Mutations in a minibinder against a bacterial SiaC family protein

The target is a bacterial SiaC family regulatory phosphoprotein domain-containing protein.

Target sequence: MAKNTIFVLNTEKAMEIIRVEKTNNTPSIFIDEANMFCSIKGASFPEDAYPVYQHVLDWLGRVKEKLSSKLVIEFDYDFLNSISHKKVWQILDELKSMHNDGKDVSVVWYYLENDEDIMEAGEDLAELMNIPFKLIAKEV

Starting binder sequence: MEELERFLRENFPKDGAAQLILILKSFLAEVNRNPERYKDIYERAVKLVDEMMEKVKGKNEKERRDISIEYGAKLFELLMLVKRLRRAQ

Modelled complex:
């Protein structure tokens, strides 16, 4: 049986892989759309956080209406400045909006067990956002 | 604080108001651990709240939601600053 439109050579568009390399003052970002997974890792203290973090916000904007599987964002920070905190808040607020719309979203927040700054930020964000949110201690 | 909570609930979407109230309560709890030490940060938060209350006037629901996100992030930043300073002593 031939499906005239099955392929239309729909050759399904490749799911995005976005990799932003870390710099001295910006984290790495890895986005794997096939798995609905995003990882943000490292020290974040840029003067302008927009170029780095907009990759995540743009991706969320593209997938939020069509999300049909669990989306996970991992945060694995060594340090956050205030501008970066604002971007984290924006990302989490978008996840909150998706959660309120019935989408399956969750956060994983890593912290070194002796890093009270990162630990408390994660604890506070978990309480404030009230979405699925896991805090994972890493051994020093 | 009760009057501010009422204002927030009346002027922001339910989730935004709840988030702002929680941030402000947590912030006040931290500041009140040492009011003299954190007086300047407290005053910055008061300015932000006054700014937010003025900015929301005449705004539609989408604009009010955007304002709650903007000021929620700014107030959260001040909460983290107080907690960081507390740990540094």
């Amino acid at each position: 049986m031939a499906k005239n439109t099955i392929f239309v050579l729909n050759t399904e568009k490749a799911m995005e892989i976005i990799r932003v390399e870390k710099t001295n003052n910006t984290p790495s970002i890895f986005i794997d759309e096939a798995n609905m997974f995003c990882s943000i890792k490292g020290a974040s203290f840029p003067e302008d956080a927009y170029p780095v973090y907009q990759h995540v916000l743009d991706w969320l904007g593209r997938v939020k209406e069509k999300l049909s599987s669990k989306l996970v964002i991992e945060f694995d920070y060594d340090f956050l400045n205030s501008i970066s905190h604002k971007k984290v808040w924006q990302i989490l607020d978008e996840l909150k909006s998706m959660h309120n719309d019935g989408k399956d979203v969750s956060v994983v927040w890593y912290y070194l067990e002796n890093d009270e700054d990162i630990m408390e930020a994660g604890e506070d964000l978990a309480e404030l956002m009230n979405i699925p949110f896991k805090l994972i201690a890493k051994e020093v | 604080m009760e009057e501010l909570e009422r204002f927030l609930r009346e002027n922001f979407p339910k989730d935004g108001a709840a988030q702002l109230i929680l941030i402000l309560k947590s912030f006040l709890a931290e500041v009140n651990r040492n009011p003299e030490r954190y007086k300047d940060i407290y005053e910055r938060a008061v300015k932000l709240v006054d700014e937010m209350m003025e900015k929301v006037k005449g705004k539609n629901e989408k604009e009010r939601r955007d304002i709650s996100i903007e000021y929620g992030a700014k107030l959260f930043e001040l909460l983290m600053l107080v907690k960081r300073l507390r740990r540094a002593q």

Every structure and binding outcome described here is a computed prediction, not a measurement.

(1) The first variant combines D15S and L22M in the binder's second helix, and the predicted effect is negative. In the starting design, Asp15 hydrogen-bonds to the target's Asn100 and Leu22 rests against its Leu128. The variant cannot be placed reliably on the target, so neither mutation can be singled out. The starting design remains the running best.

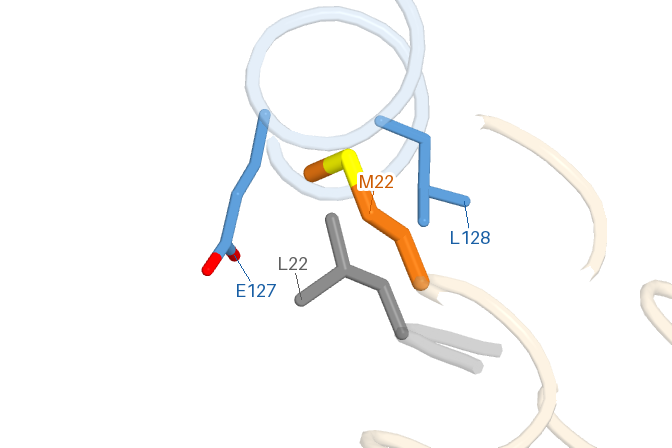
L22M beside the target's Glu127 and Leu128, with the old side chain gray, the new one orange and target residues blue. Only one of the repeated predictions is pictured each time, with dashes for its possible hydrogen bonds; the description keeps to bonds found in a majority of the models.

(2) I23L, also in the second helix, has a strongly positive predicted effect. Ile23 touches the target's Trp89 and Leu128, whereas Leu23 keeps only Leu128. Elsewhere, binder Leu22 reaches target Glu127, Arg65 gains a salt bridge to Glu94 and Ile69 meets Gln90, while binder Glu77 loses its hydrogen bond to Ser82 and Arg86 its salt bridge to Glu120. Moving the side chain's branch away from the backbone may let the helices settle more favorably. I23L is carried forward as the running best.

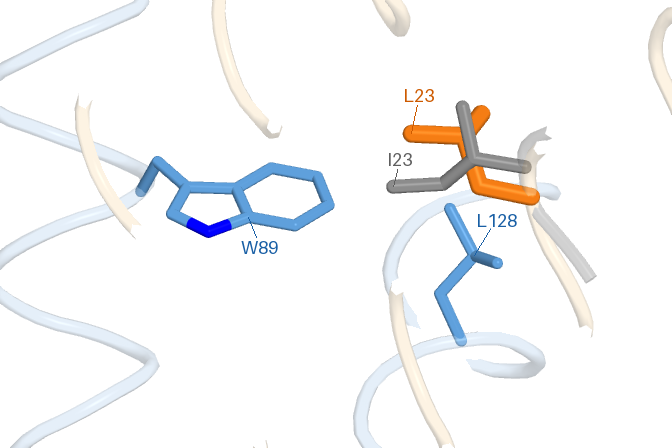
I23L with the target's Trp89 and Leu128.

(3) For A18E together with R65F, the predicted effect is strongly negative. Binder position 18, in the second helix, has no lasting target contact with either side chain. Arg65, in the fourth helix, forms salt bridges with the target's Asp93 and Glu94, but Phe65 finds no stable partner. The lost charge pairing is the likelier cause, although this variant cannot separate the mutations.

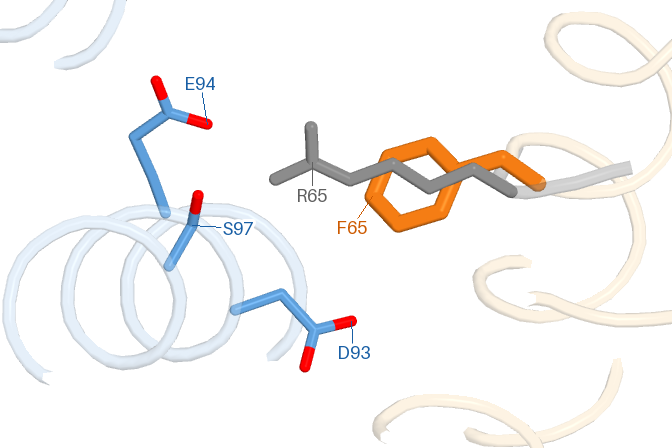
R65F with the target's Asp93, Glu94 and Ser97.

(4) On its own, A18E has an essentially neutral predicted effect. Neither alanine nor glutamate engages the target consistently, which probably explains why the added charge is tolerated. The result points to R65F as the source of the preceding loss. The running best is unchanged.

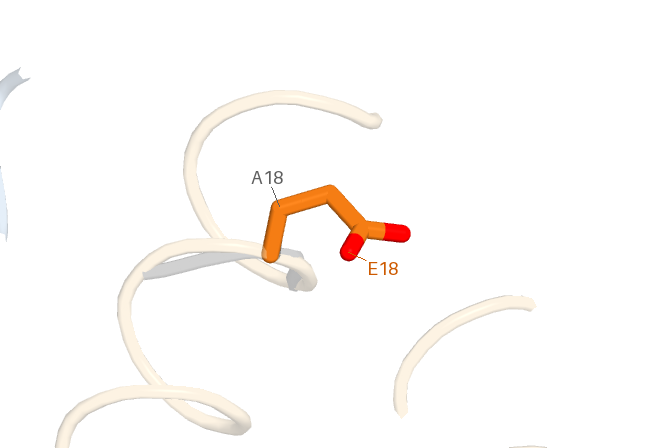
A18E, with no target residue near enough to be drawn.

(5) D15S and L22M return, now on the I23L background, and the predicted effect is negative. Binder Asp15 lies against the target's Lys96 and hydrogen-bonds to Asn100, while the shorter Ser15 only grazes them. Met22 retains Leu22's contact with target Leu128 but not that with Glu127. Both positions lose contact, so either could contribute.

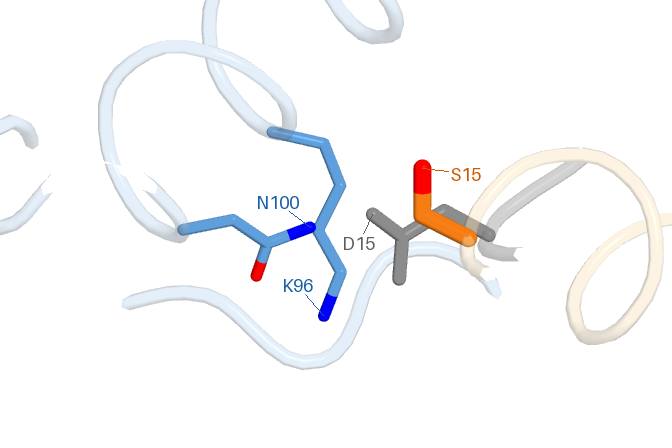
D15S with the target's Lys96 and Asn100.

(6) The predicted effect of D15S alone is also negative. Binder Ser15 still touches the target's Lys96, but the hydrogen bond to Asn100 is gone, as is the negative charge beside the lysine. This mutation is thus unfavorable without L22M, whose own effect remains unknown.

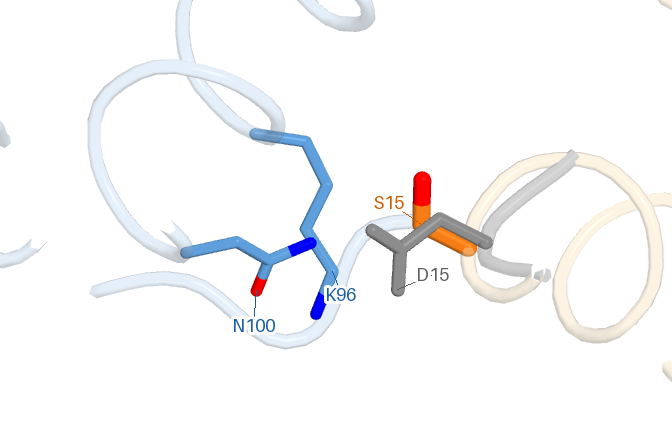
D15S as a single mutation, beside the target's Lys96 and Asn100.

(7) Taken alone, R65F gives a strongly negative predicted effect. The salt bridges to the target's Asp93 and Glu94 again disappear, and the phenyl ring makes no lasting contact in their place. New interactions elsewhere, including a hydrogen bond from binder Gln19 to target Asp93, do not compensate. This acidic patch appears to need a positively charged partner.

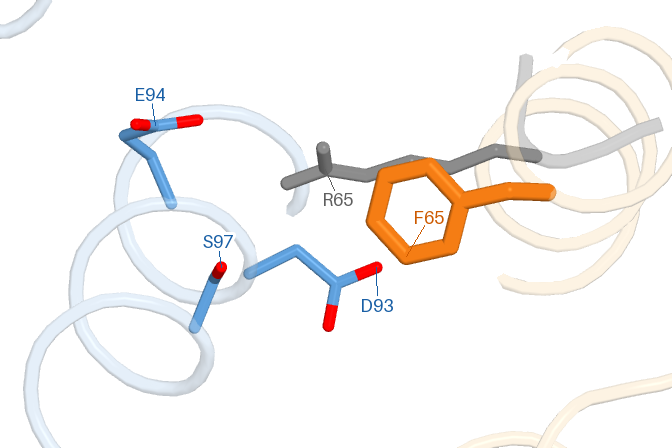
R65F as a single mutation, near the target's Asp93, Glu94 and Ser97.

(8) With L22F, the predicted effect is strongly negative. Binder Phe22 touches the target's Glu127 and Leu128 just as leucine does, and the only contact lost is a distant one, between binder Glu70 and target Lys86. The contacts do not account for so large a change, though the rigid, bulkier ring may fit less comfortably.

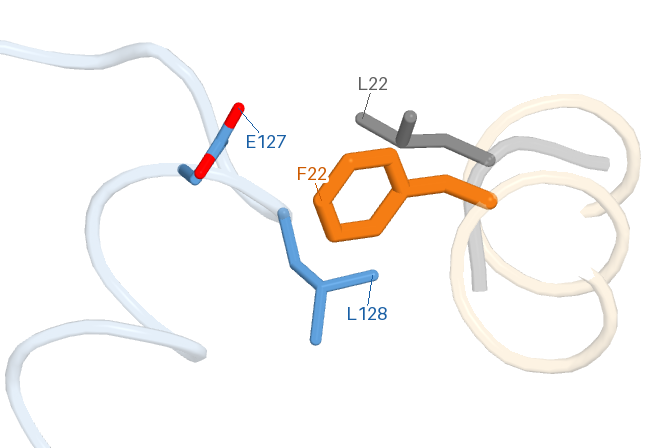
L22F with the target's Glu127 and Leu128.

(9) R87K, near the end of the fourth helix, has a strongly negative predicted effect. Binder Arg87 forms salt bridges with the target's Glu116, Asp117 and Glu120. Lys87 still touches Glu116 but pairs only with Glu120. Since the charge is unchanged, the difference plausibly lies in arginine's broad guanidinium group, which can span neighboring carboxylates better than lysine's amine.

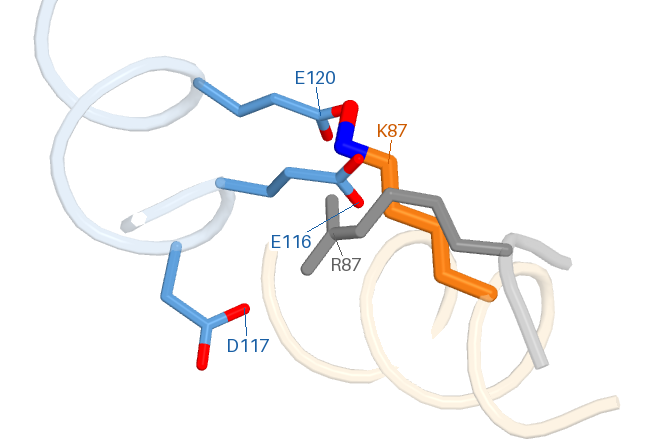
R87K with the target's Glu116, Asp117 and Glu120.

(10) For E70R, in the fourth helix, the predicted effect is strongly negative. Binder Glu70 lies against the target's Lys86, and the arginine variant yields no dependable binding arrangement. Repulsion between the new positive charge and that lysine is a reasonable explanation, but only an inferred one.

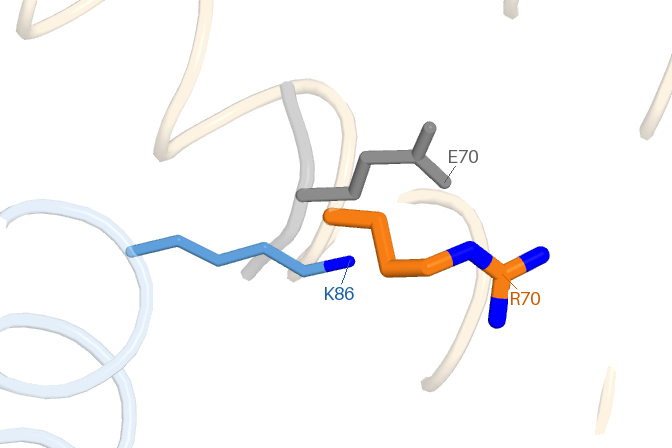
E70R near the target's Lys86, with the variant superimposed on the earlier design's pose.

(11) D15T produces a negative predicted effect. Binder Thr15 preserves both the contact with the target's Lys96 and the hydrogen bond to Asn100, so that bond is evidently not enough. Serine and threonine both lack aspartate's charge, suggesting that attraction to Lys96 matters. Binder Leu22 and Glu77 also lose touch with target Glu127 and His85, respectively.

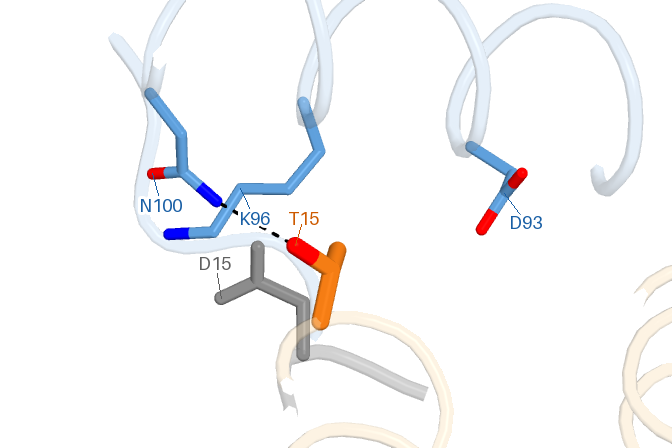
D15T with the target's Asp93, Lys96 and Asn100.

(12) The predicted effect of F76V, in the fourth helix, is roughly neutral. Binder Phe76 lies among the target's Trp89, Ala121, Asp124, Leu125 and Leu128, whereas the smaller Val76 reaches only Trp89 and, newly, His85. A new hydrogen bond from binder Glu77 to His85 may offset some of the lost packing. The aromatic ring seems dispensable despite its extensive contacts, but the mutation is not carried forward.

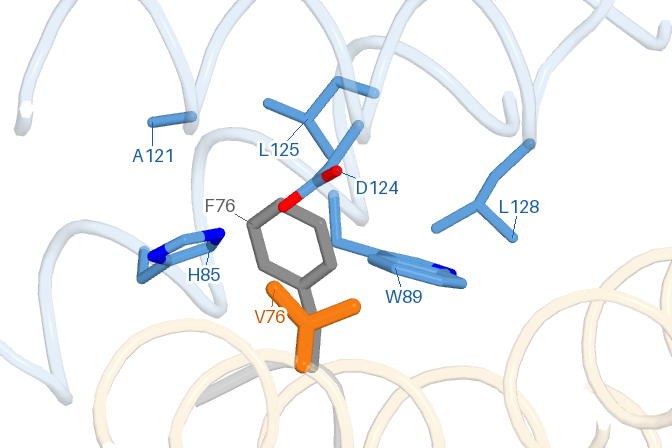
F76V with the target's His85, Trp89, Ala121, Asp124, Leu125 and Leu128.

(13) Q19F, in the second helix, has a strongly negative predicted effect. Binder Gln19 only brushes the target's Asp93, Lys96, Leu128 and Met129, while Phe19 sits firmly against Trp89, Lys96, Leu128 and Met129. The added contact does not explain the loss. The ring may crowd a partly polar site and displace binder Leu22, which no longer reaches target Glu127.

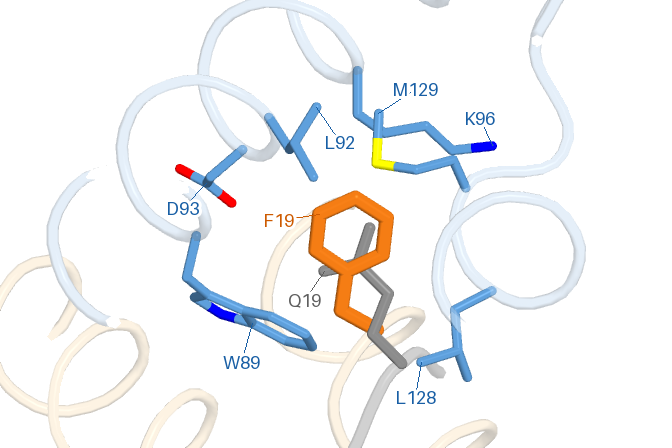
Q19F with the target's Trp89, Leu92, Asp93, Lys96, Leu128 and Met129.

(14) When R84Q and R87E are combined in the fourth helix, the predicted effect is strongly negative. Binder Arg84 forms a salt bridge with the target's Asp117, whereas Gln84 hydrogen-bonds to the backbone of target Leu80. Glu87 puts a negative charge beside Glu116, Asp117 and Glu120, where arginine made salt bridges. The binder shifts, and even its distant Arg65 loses its salt bridges. Lost attraction and added repulsion probably both contribute, in unknown proportions.

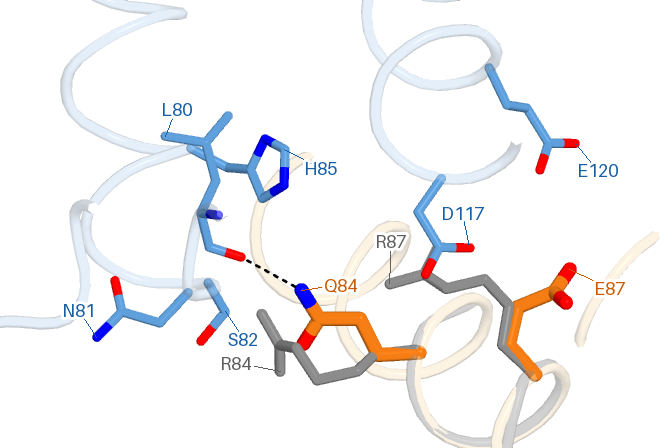
R84Q and R87E with the target's Leu80, Asn81, Ser82, His85, Asp117 and Glu120, the old binder superimposed on the new pose.

(15) The predicted effect of E77N is strongly negative. Glu77, in the binder's fourth helix, rests against the target's Ser82 and His85, and with asparagine the complex cannot be modelled reliably. Glutamate's reach and carboxylate may both be needed beside these polar residues, since a shorter, neutral amide does not substitute.

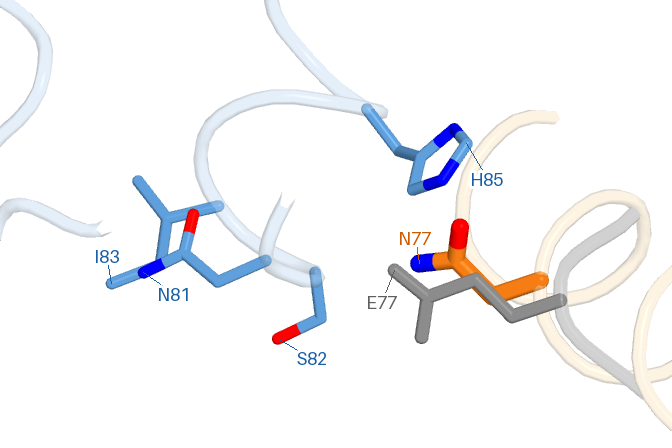
E77N near the target's Asn81, Ser82, Ile83 and His85, with the variant superimposed on the earlier design's pose.

(16) Pairing F76Y with E77M gives a strongly negative predicted effect. Tyrosine adds a hydroxyl to the ring lying between the target's Trp89 and Leu125, and methionine removes the carboxylate facing Ser82 and His85. The binder's placement is again uncertain. Losing Glu77 could suffice, as E77N suggests, so tyrosine cannot be judged separately.

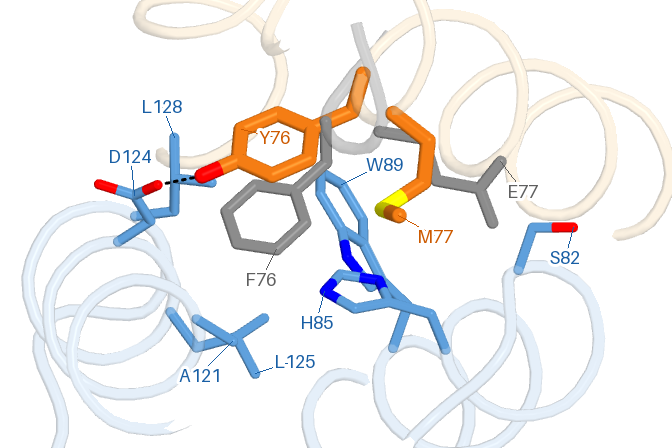
F76Y and E77M with the target's Ser82, His85, Trp89, Ala121, Asp124, Leu125 and Leu128.

(17) For G72L with E77L, both in the fourth helix, the predicted effect is strongly negative. Binder Gly72 only skims the target's Trp89, and leucine might crowd that ring, while Leu77 offers no polar group to Ser82 or His85. No trustworthy arrangement emerges to distinguish these explanations, although every variant lacking Glu77 has fared similarly.

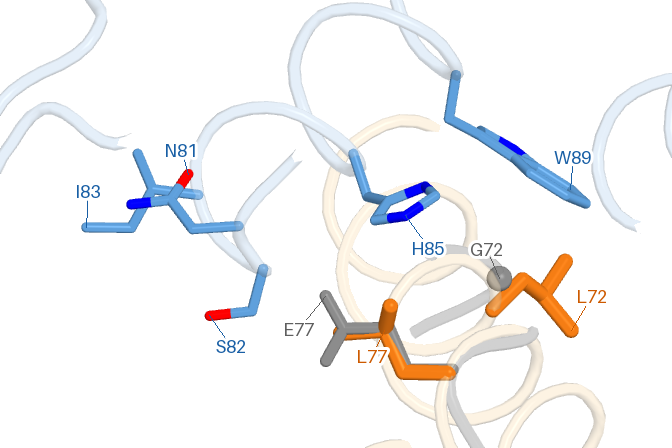
G72L and E77L near the target's Asn81, Ser82, Ile83, His85 and Trp89, with the variant superimposed on the earlier design's pose.

(18) F76Q and L79H, both in the fourth helix, together have a strongly positive predicted effect. Where Phe76 offered only packing, Gln76 hydrogen-bonds to the target's His85, Trp89 and the backbone of Ala121, while staying against Asp124 and Leu125. Binder Leu79 scarcely reaches Asp124, but His79 hydrogen-bonds to it. Binder Glu77 also gains hydrogen bonds to Ser82 and His85. This network probably satisfies polar groups that nonpolar side chains could not, although neither mutation is tested alone. The variant becomes the running best.

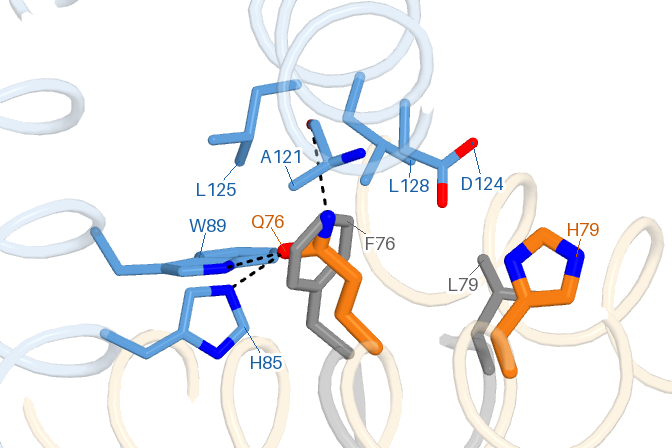
F76Q and L79H with the target's His85, Trp89, Ala121, Asp124, Leu125 and Leu128.

The best design overall carries I23L, F76Q and L79H. Its interface is modelled with confidence, and its predicted binding is far better than that of the starting design.

Final binder sequence: MEELERFLRENFPKDGAAQLILLLKSFLAEVNRNPERYKDIYERAVKLVDEMMEKVKGKNEKERRDISIEYGAKLQELHMLVKRLRRAQ

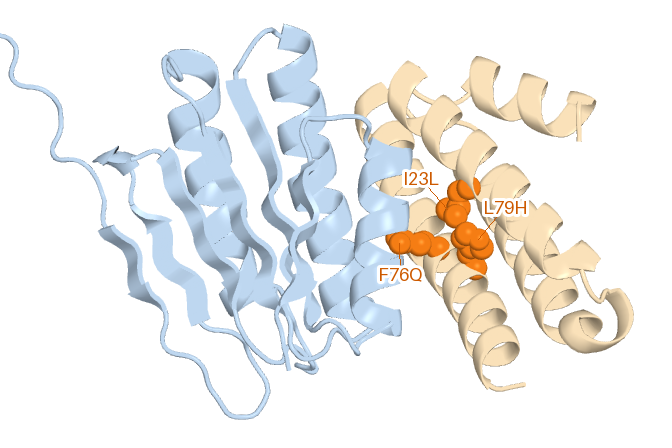
The final complex, with the target pale blue, the binder pale orange and side chains differing from the start as orange spheres.

The predictions favor a binder whose fourth helix matches the target's charges: arginine at position 65 for Asp93 and Glu94, and arginine rather than lysine at 87 for Glu116, Asp117 and Glu120, supported by binder Lys83 and Arg84. Glutamate is favored at 70, beside target Lys86, and at 77, beside Ser82 and His85. Nearby, glutamine at 76 and histidine at 79 are favored as a pair, offering hydrogen bonds to the target's His85, Trp89, Ala121 and Asp124.

In the binder's second helix, the predictions favor leucines at 22 and 23 against target Leu128, and aspartate at 15 beside Lys96 and Asn100, while position 18 tolerates glutamate. They argue against phenylalanine at 19, 22 or 65, against serine or threonine at 15, and against replacing Glu77 or reversing the charge at 70 or 87. On this surface, matching polarity and shape appears to count for more than adding hydrophobic contact.